# Mutating an antibody Fv against an ArsR/SmtB regulator

The target is an ArsR/SmtB family metalloregulatory transcription factor from Hyphomicrobiales, possibly a single domain of it.

Target sequence: MQMIFEALSSPVRRKILAYVAHHEMNAGDIAARFDMSKPSISQHLQLLEHAGLVASEKRGKFVYYKQVPDTLASTLTGFVQDVCPIGGPIRRESAELARKAKAGEADKPAE

Starting heavy (HC) and light (LC) variable domains: VH: QVQLVETGGGLVQPGGSLRLSCEASEITFSNQPLTWVRQAPGKGLEWVSLIFEDGLARLSDSLKGRFTVSRDNSKNTMNLEMNSLRAGDTAVYYCARGISYSGYSLDVWGQGTTVTVSS VL: AIQLTQSPSSLSASVGDRVTITCQATHDVEFDLNWYQQKPGKAPKLLIYDADDLHTGVPSRFSGSGFGTTFTFTISSLQPEDIATYFCHQYYYKDPIFGPGTKVEIK

Structure prediction before any mutation:
């Protein structure tokens, strides 16, 4: 979790994630959308890859990057559910379902 | 079956303004970068501008401040606004599309529209 | 700023001849170099992209090679329809520029 938040702290890395959300791109394609060099973009891509947010694959002469499915969504959703008081009823409902499951009424908590 | 069509060329006096349009007829280019390239009579090709799918624009350094590029993905159009025109801007202006998400390997070209800047 | 040169600036050859054009860059552009064909009065046509990749529908007599600063474009057997000007084009740097062109004619 710490590594993912550090990766997301950069506006550049957040925008890279948006560009590769639905389409694969090489470092040159990505760098073209920024006023930055290929080596600078490659450093950002390494940070994103180390955090597990993108994966790479070599195809011919170039390395292509894409988002790793579900990693970003699952991490952020879990964080919001753990720390955000966005709906006391939602948290109370989850606690009630956990109590009912422990009392022998096995059902998954609603999210 | 993508076709690109440029319009808006013509004769203009020095200091004048002109707006070129590029329209795709068959396929949305809302997901692809688009490019303007020009060619003066008897000369080579000169990159003018690139506009990415999200509207991020890049212009040749020599044309910044005089030219502006924009796109309207709902109409499948790209526009080039040319101001403070000079004789050196006389050229055929092509719009073009790159392979996939490359803005540079230009695989689809329009027929071009001619701009003549003359007194 | 990066500059491209092409050699020769023009050439004449016979049908069936092997034709070779060189593009030289002042700076390393890796594989980020394309080749275009332009016939008189027509828009350019992409032939080779990324130094050596043949674009779809382009005849196999066309080829490219090179990396870094020196690139070669070859027509293995010149045909009458290959009369055109050929341009290299680098896109490694922010201002992607075209070479000055090489005019190819039939004797």
């Amino acid at each position: 979790m710490q590594m993912i938040f550090e990766a997301l702290s950069s506006p550049v890395r957040r925008k890279i994630l948006a560009y590769v959300a639905h389409h694969e791109m090489n470092a040159g394609d990505i760098a073209a959308r920024f006023d930055m060099s290929k080596p600078s973009i490659s450093q950002h891509l390494q940070l994103l890859e180390h955090a597990g947010l993108v994966a790479s694959e070599k195809r011919g002469k170039f390395v292509y990057y894409k988002q790793v499915p579900d990693t970003l969504a699952s991490t952020l959703t879990g964080f919001v559910q753990d720390v955000c008081p966005i709906g006391g009823p939602i948290r109370r409902e989850s606690a009630e379902l956990a109590r009912k499951a422990k009392a022998g009424e096995a059902d998954k908590p609603a999210e | 079956q993508v076709q690109l069509v440029e319009t808006g060329g013509g004769l203009v006096q020095p200091g004048g303004s002109l707006r070129l349009s590029c329209e795709a007829s068959e396929i949305t280019f809302s997901n692809q970068p688009l490019t303007w390239v020009r060619q003066a009579p008897g000369k080579g090709l000169e990159w003018v501008s690139l506009i990415f799918e999200d509207g991020l624009a890049r212009l040749s350094d020599s044309l910044k401040g005089r030219f502006t590029v924009s796109r309207d993905n709902s109409k499948n159009t790209m526009n080039l606004e040319m101001n403070s025109l000079r004789a050196g801007d006389t050229a055929v202006y092509y719009c073009a599309r790159g392979i996939s998400y490359s803005g540079y390997s230009l695989d689809v070209w329009g027929q071009g529209t001619t701009v003549t800047v003359s007194s | 700023a990066i500059q491209l040169t092409q050699s020769p600036s023009s050439l004449s050859a016979s049908v069936g001849d092997r034709v070779t054009i060189t593009c030289q860059a002042t700076h390393d552009v890796e594989f980020d170099l394309n080749w275009y064909q332009q016939k008189p009065g027509k828009a350019p046509k992409l032939l080779i992209y990324d130094a050596d990749d043949l674009h779809t529908g382009v005849p196999s007599r066309f080829s490219g090679s090179g990396f870094g600063t020196t690139f070669t474009f070859t027509i293995s057997s010149l045909q009458p329809e290959d009369i055109a000007t050929y341009f290299c084009h680098q896109y490694y740097y922010k201002d992607p520029i075209f070479g000055p062109g090489t005019k190819v004619e039939i004797k």

The site spans helical residues including D29, A32, R33 and K38, loop residues including H23, D35 and K61, and F62 on a strand. Numbering is sequential along each chain; binder residues carry HC or LC, and unlabelled residues are the target's.

All structures and binding outcomes here are computed predictions, not measurements. Each round mutates the template, the best design so far.

## Round 1: HC D to L at position 54, Y to Q at 101

Next to the template, this variant is predicted to bind worse. In the template, HC D54 (CDR-H2) hydrogen-bonds to Y19, which leucine cannot do, and HC Y101 (CDR-H3) lies against H23 and M25. The variant has no reliable pose, so neither change can be singled out.

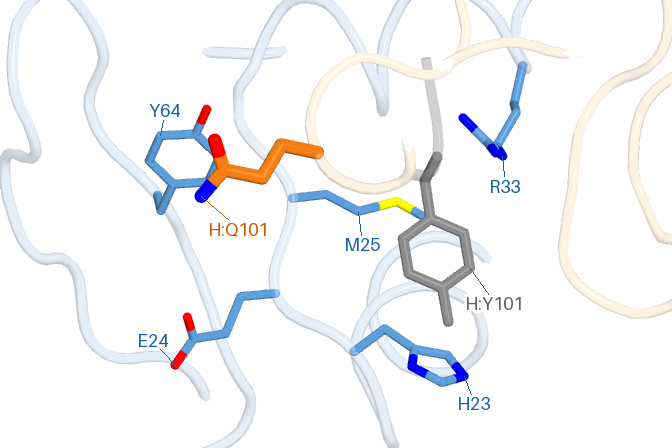
HC Y to Q at 101 overlaid on the template pose near H23 and M25, with the old side chain gray, the new orange and the target blue. In every panel, a dashed line is a polar contact in that particular model; a bond that most other predictions lack is treated as absent in the text.

## Round 2: HC D to S at position 54; LC E to G at 30, K to L at 94

These mutations leave the modelled binder far less sticky, with no dependable pose. Glycine removes the salt bridge from LC E30 (CDR-L1) to K38, a plausible cost, and serine alters the partner of Y19. LC K94 has no stable contact to lose.

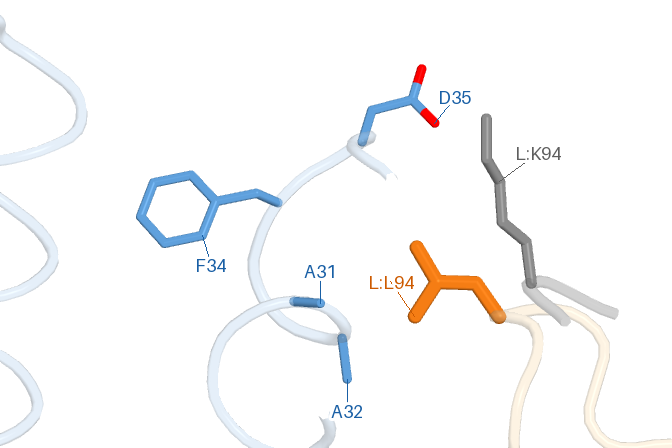
LC K to L at 94 overlaid on the template pose near F34 and D35.

## Round 3: HC S to G at position 102; LC F to M at 31, D to K at 50, Y to D at 91

Bearing these substitutions, the binder is expected to bind far less strongly. LC D50 (CDR-L2) and LC F31 both meet K61 in the template, so a new lysine there may be repelled, though no convincing pose emerges to check this.

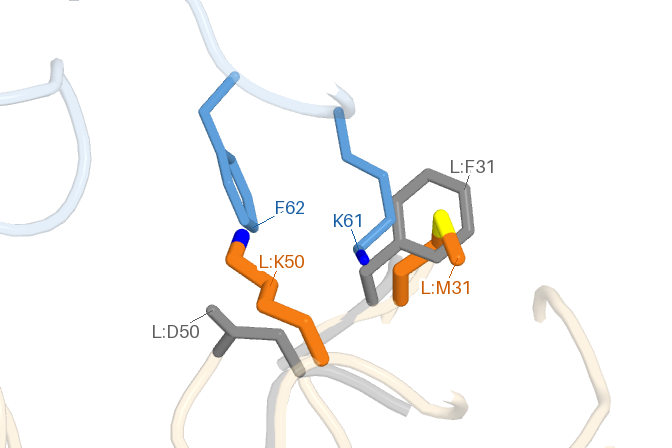
LC D to K at 50 and F to M at 31 overlaid on the template pose beside K61 and F62.

## Round 4: HC Y to L at position 101; LC F to Y at 31

Judged against the template, this pair confers improved predicted binding and is carried forward. HC L101 gives up a hydrogen bond to H23 but still rests on H23 and M25, keeps its backbone bond to R33 and reaches D29. LC Y31 now covers F62 as well as K61. The broader packing may outweigh the lost hydrogen bonds, which include HC D54 to Y19.

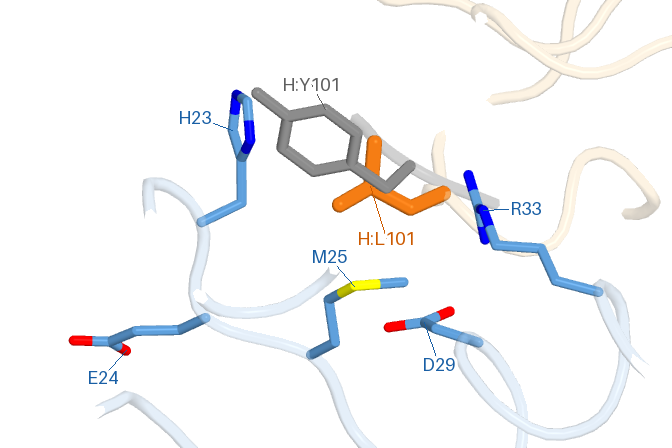
HC Y to L at 101 among H23, M25, D29 and R33.

## Round 5: HC E to P at position 53; LC Y to S at 92

Predicted affinity is neither clearly gained nor lost, and the template stays. Proline drops the salt bridge from HC E53 to R33, and LC S92 only grazes K38, where tyrosine lay against it. Both contacts look dispensable, though new packing of HC Y104 on A32 may compensate.

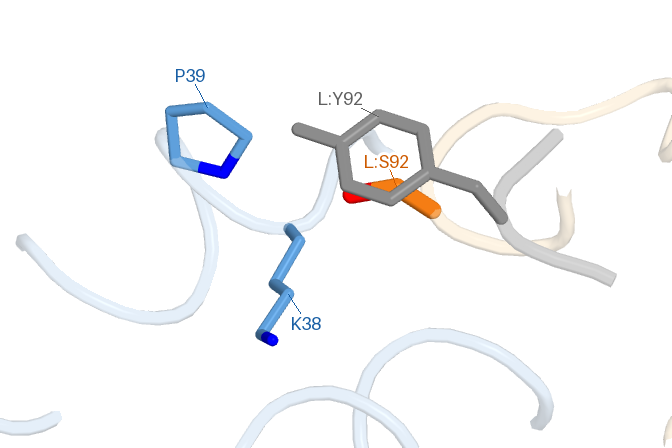
LC Y to S at 92 near K38 and P39.

## Round 6: HC S to R at position 102, Y to A at 104; LC Y to S at 92, Y to I at 93

This variant is predicted to bind better and becomes the template. HC R102 trades a backbone bond to D29 for packing along G28, D29 and A32, despite bringing positive charge near K38, and HC D54 regains Y19. None of the three smaller replacements holds a contact, so any benefit from removing those tyrosines would be indirect.

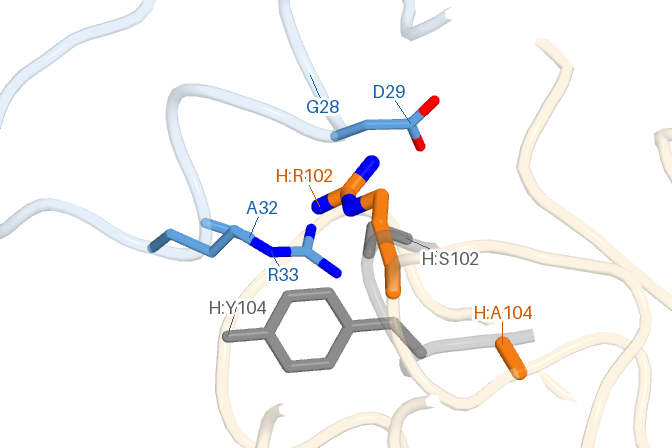
HC S to R at 102 and Y to A at 104 beside G28, D29 and A32.

## Round 7: HC L to Y at position 101, R to S at 102, L to A at 106; LC Y to F at 31

These changes make the modelled binder less sticky. Three are reversions: HC Y101 recovers its bond to H23 but leaves D29, HC S102 returns to a backbone bond, and LC F31 lets go of F62. Reduced packing may explain the decline; HC position 106 stays out of contact.

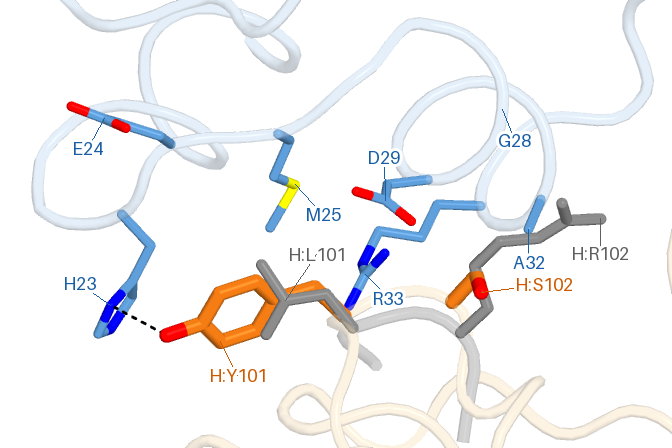
HC L to Y at 101 and R to S at 102 near H23, D29 and A32.

## Round 8: LC E to L at position 30, Y to F at 31

With these substitutions, the binder is expected to bind far less strongly, and its pose is unresolved. Leucine cannot form the salt bridge to K38. Since round 7 carries LC F31 with a milder penalty, suspicion falls on the missing acid.

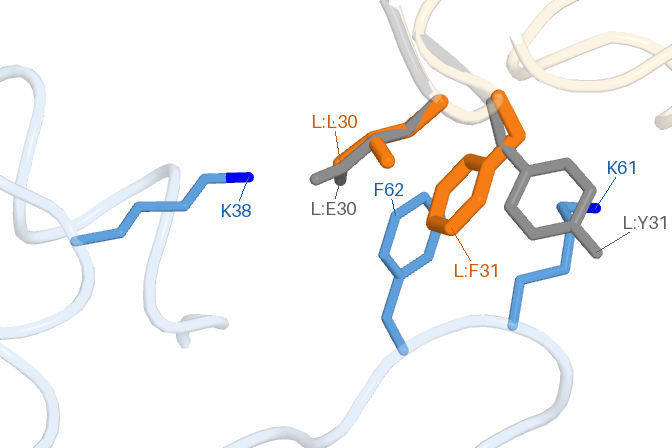
LC E to L at 30 and Y to F at 31 overlaid on the template pose by K38, K61 and F62.

## Round 9: HC E to I at position 53, R to K at 102; LC Y to G at 31, D to S at 52

This set confers greatly diminished predicted binding, without a reliable pose. It strips K61 of both the LC Y31 ring and the LC D52 salt bridge. That seems likelier to matter than losing HC E53, which round 5 tolerates, or swapping one base for another.

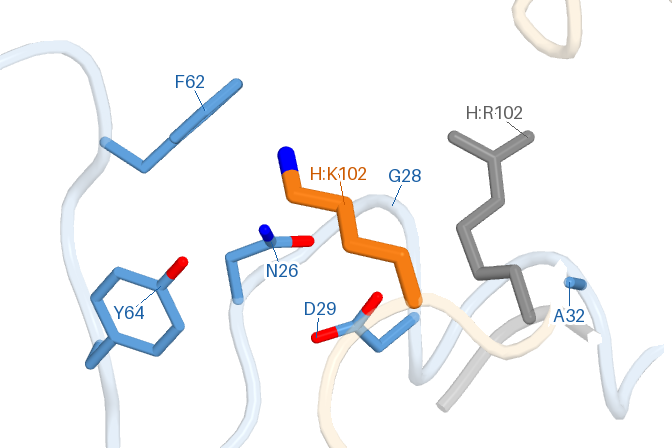
HC R to K at 102 overlaid on the template pose near D29 and A32.

## Round 10: HC F to Y at position 52, R to S at 58; LC Y to R at 31, D to G at 52

Much predicted affinity is lost, and no pose is trustworthy. K61 would face an arginine while losing an acid. In CDR-H2, the mutations also alter the ring lying on A32 and R33 and remove the arginine bonded to the A32 backbone.

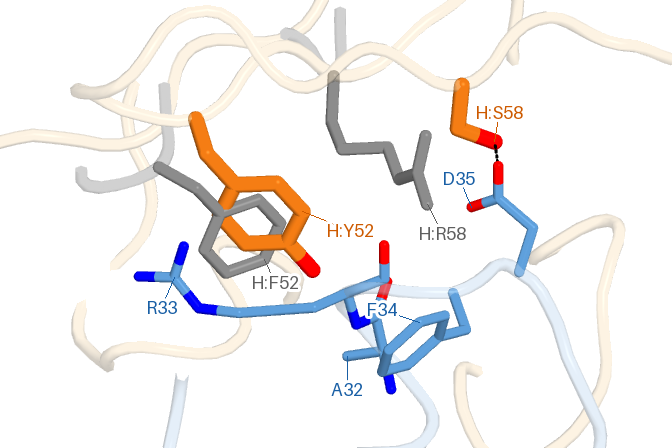
HC F to Y at 52 and R to S at 58 by A32, R33 and F34.

## Round 11: HC Q to Y at position 32, R to S at 102, S to I at 105

Next to the template, this variant is predicted to bind better, and it takes over. HC S102 restores the backbone bond to D29 and removes a positive charge near K38. HC R58 gains the R33 backbone and F34, while HC contacts with Y19 and H23 and the R33 salt bridge disappear.

Neither HC Y32 nor HC I105 holds a target contact, so they may act by shaping the loops. Serine at HC 102 also features in round 7, so its value may depend on context.

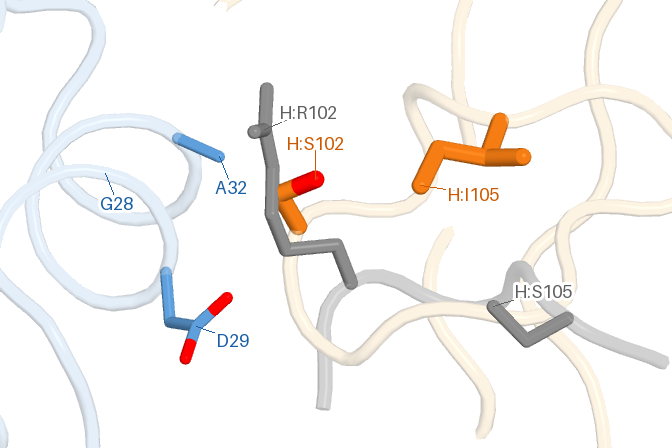
HC R to S at 102 and S to I at 105 near G28, D29 and A32.

## Round 12: HC L to W at position 101; LC D to Y at 52

This pair renders the modelled binder far less sticky. HC W101 adds packing on H23 and M25, and HC E53 regains R33, while LC Y52 still touches K61 but cannot pair with its charge. The lost salt bridge is the visible cost, although tryptophan's bulk could contribute.

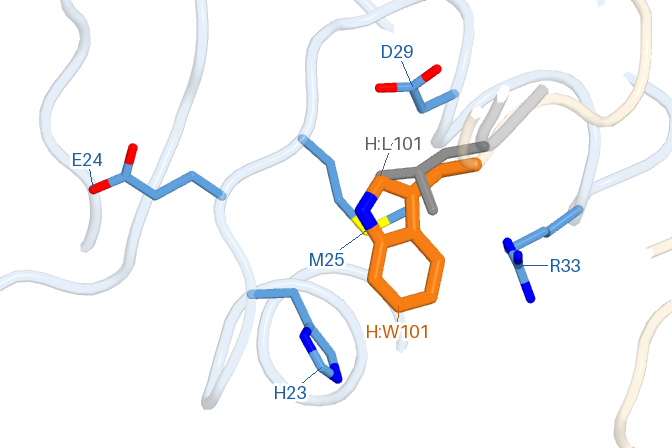
HC L to W at 101 among H23, M25, D29 and R33.

## Round 13: LC Y to K at position 31, D to E at 52, Y to R at 91, K to G at 94

Bearing these mutations, the binder is expected to bind far less strongly. LC K31 puts like charge beside K61, and LC E52, though still acidic, no longer holds it. LC R91 merely brushes A32. Glycine erases the contacts that LC K94 (CDR-L3) now makes with D35, M36 and S37, including a salt bridge.

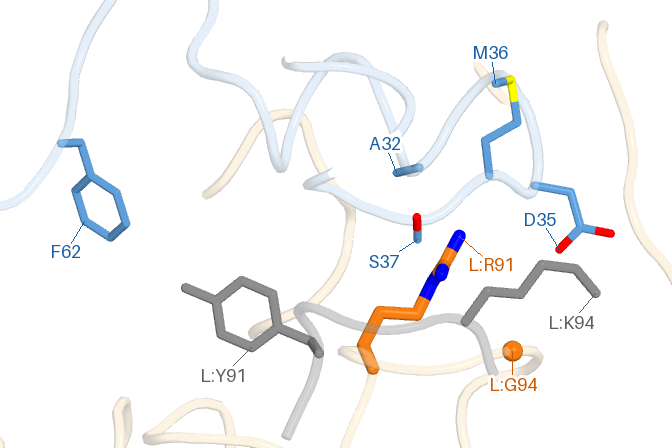
LC K to G at 94 and Y to R at 91 near A32, D35, S37 and F62.

## Round 14: HC S to E at position 102; LC Y to D at 31, I to T at 93

This trio confers sharply diminished predicted binding and no settled pose. HC E102 would put an acid beside D29. The LC changes remove the ring over K61 and F62 and shrink the side chain now resting on S37 and P39.

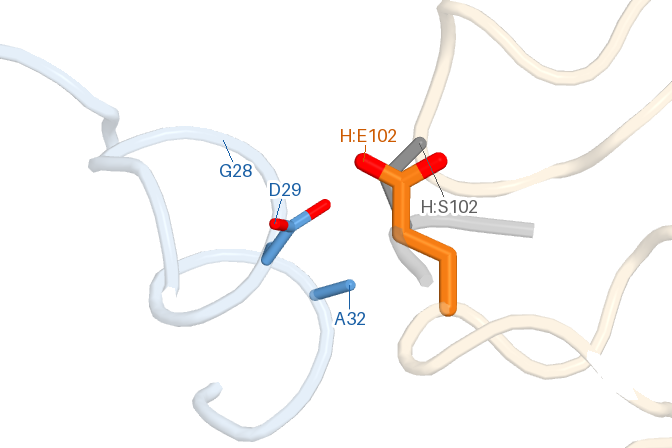
HC S to E at 102 beside G28, D29 and A32.

## Round 15: HC L to P at position 56; LC D to P at 52, Y to F at 91, K to F at 94

Predicted affinity falls steeply, leaving no credible pose. The LC salt bridges to K61 from position 52 and to D35 from position 94 become impossible, and HC L56 is no longer there to cover R33. The prolines may also distort their loops.

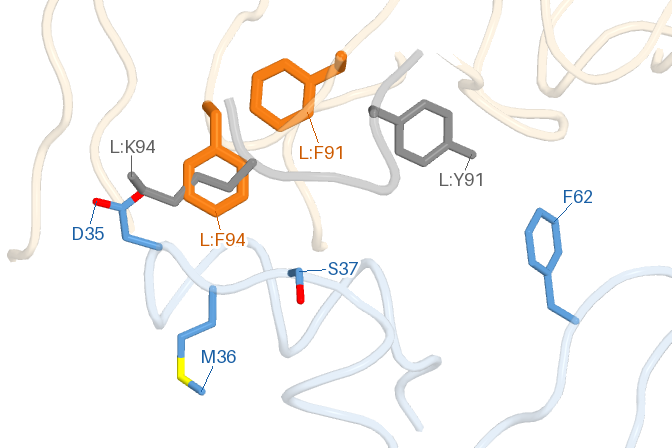
LC K to F at 94 and Y to F at 91 near D35, S37 and F62.

## Round 16: HC E to Y at position 53, S to L at 102; LC D to Q at 52, I to G at 93

Next to the template, this variant is predicted to bind far worse, with its placement uncertain. LC Q52 offers K61 no charge, LC G93 has no side chain for P39, and HC L102 may crowd D29. HC E53 has only a glancing contact to lose.

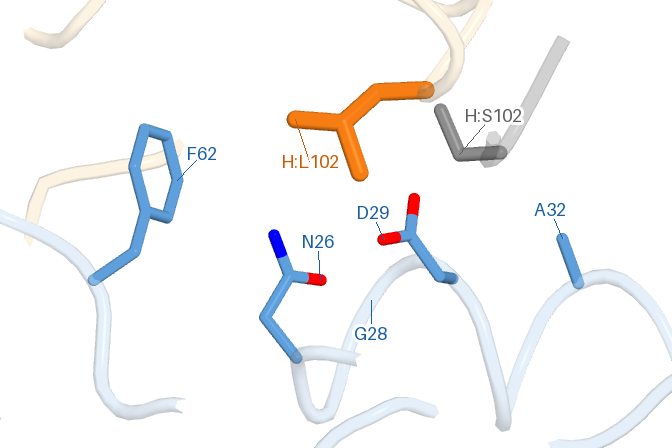
HC S to L at 102 near G28, D29 and A32.

## What the target wants

The best design comes from round 11 and combines the mutations retained from rounds 4, 6 and 11. It is predicted to bind far better than the start, with moderate confidence in the interface.

Final sequences: VH: QVQLVETGGGLVQPGGSLRLSCEASEITFSNYPLTWVRQAPGKGLEWVSLIFEDGLARLSDSLKGRFTVSRDNSKNTMNLEMNSLRAGDTAVYYCARGISLSGAILDVWGQGTTVTVSS VL: AIQLTQSPSSLSASVGDRVTITCQATHDVEYDLNWYQQKPGKAPKLLIYDADDLHTGVPSRFSGSGFGTTFTFTISSLQPEDIATYFCHQYSIKDPIFGPGTKVEIK

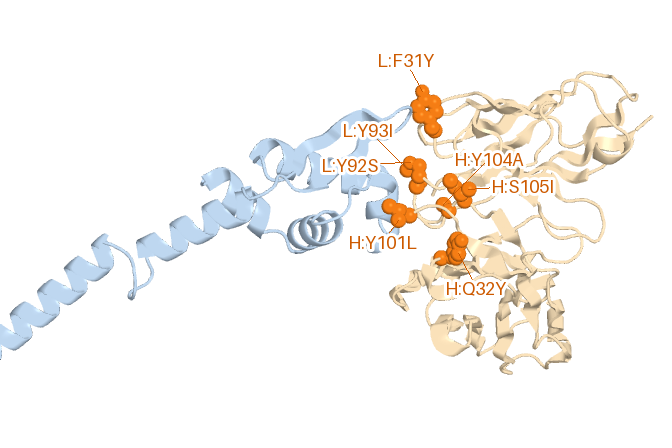
The final complex, with the target pale blue, the binder pale orange and side chains differing from the start as orange spheres.

The predictions favor acids around the two target lysines: LC E30 and LC D32 for K38, and LC D50, LC D52 and LC D53 for K61, with LC Y31 covering K61 and F62. D35 takes positive partners, LC K94 and HC K64. Hydrophobic HC F52 and HC L56 cover the A32–R33 patch, HC R58 bonds to its backbone, and LC I93 rests on S37 and P39. Near D29, leucine is favored at HC 101, with serine or arginine at HC 102 depending on context.

The predictions argue against positive charge near K61 and against replacing LC E30, LC Y31 or LC D52, even with glutamate at the last. Because every round combines mutations, these individual preferences remain inferences.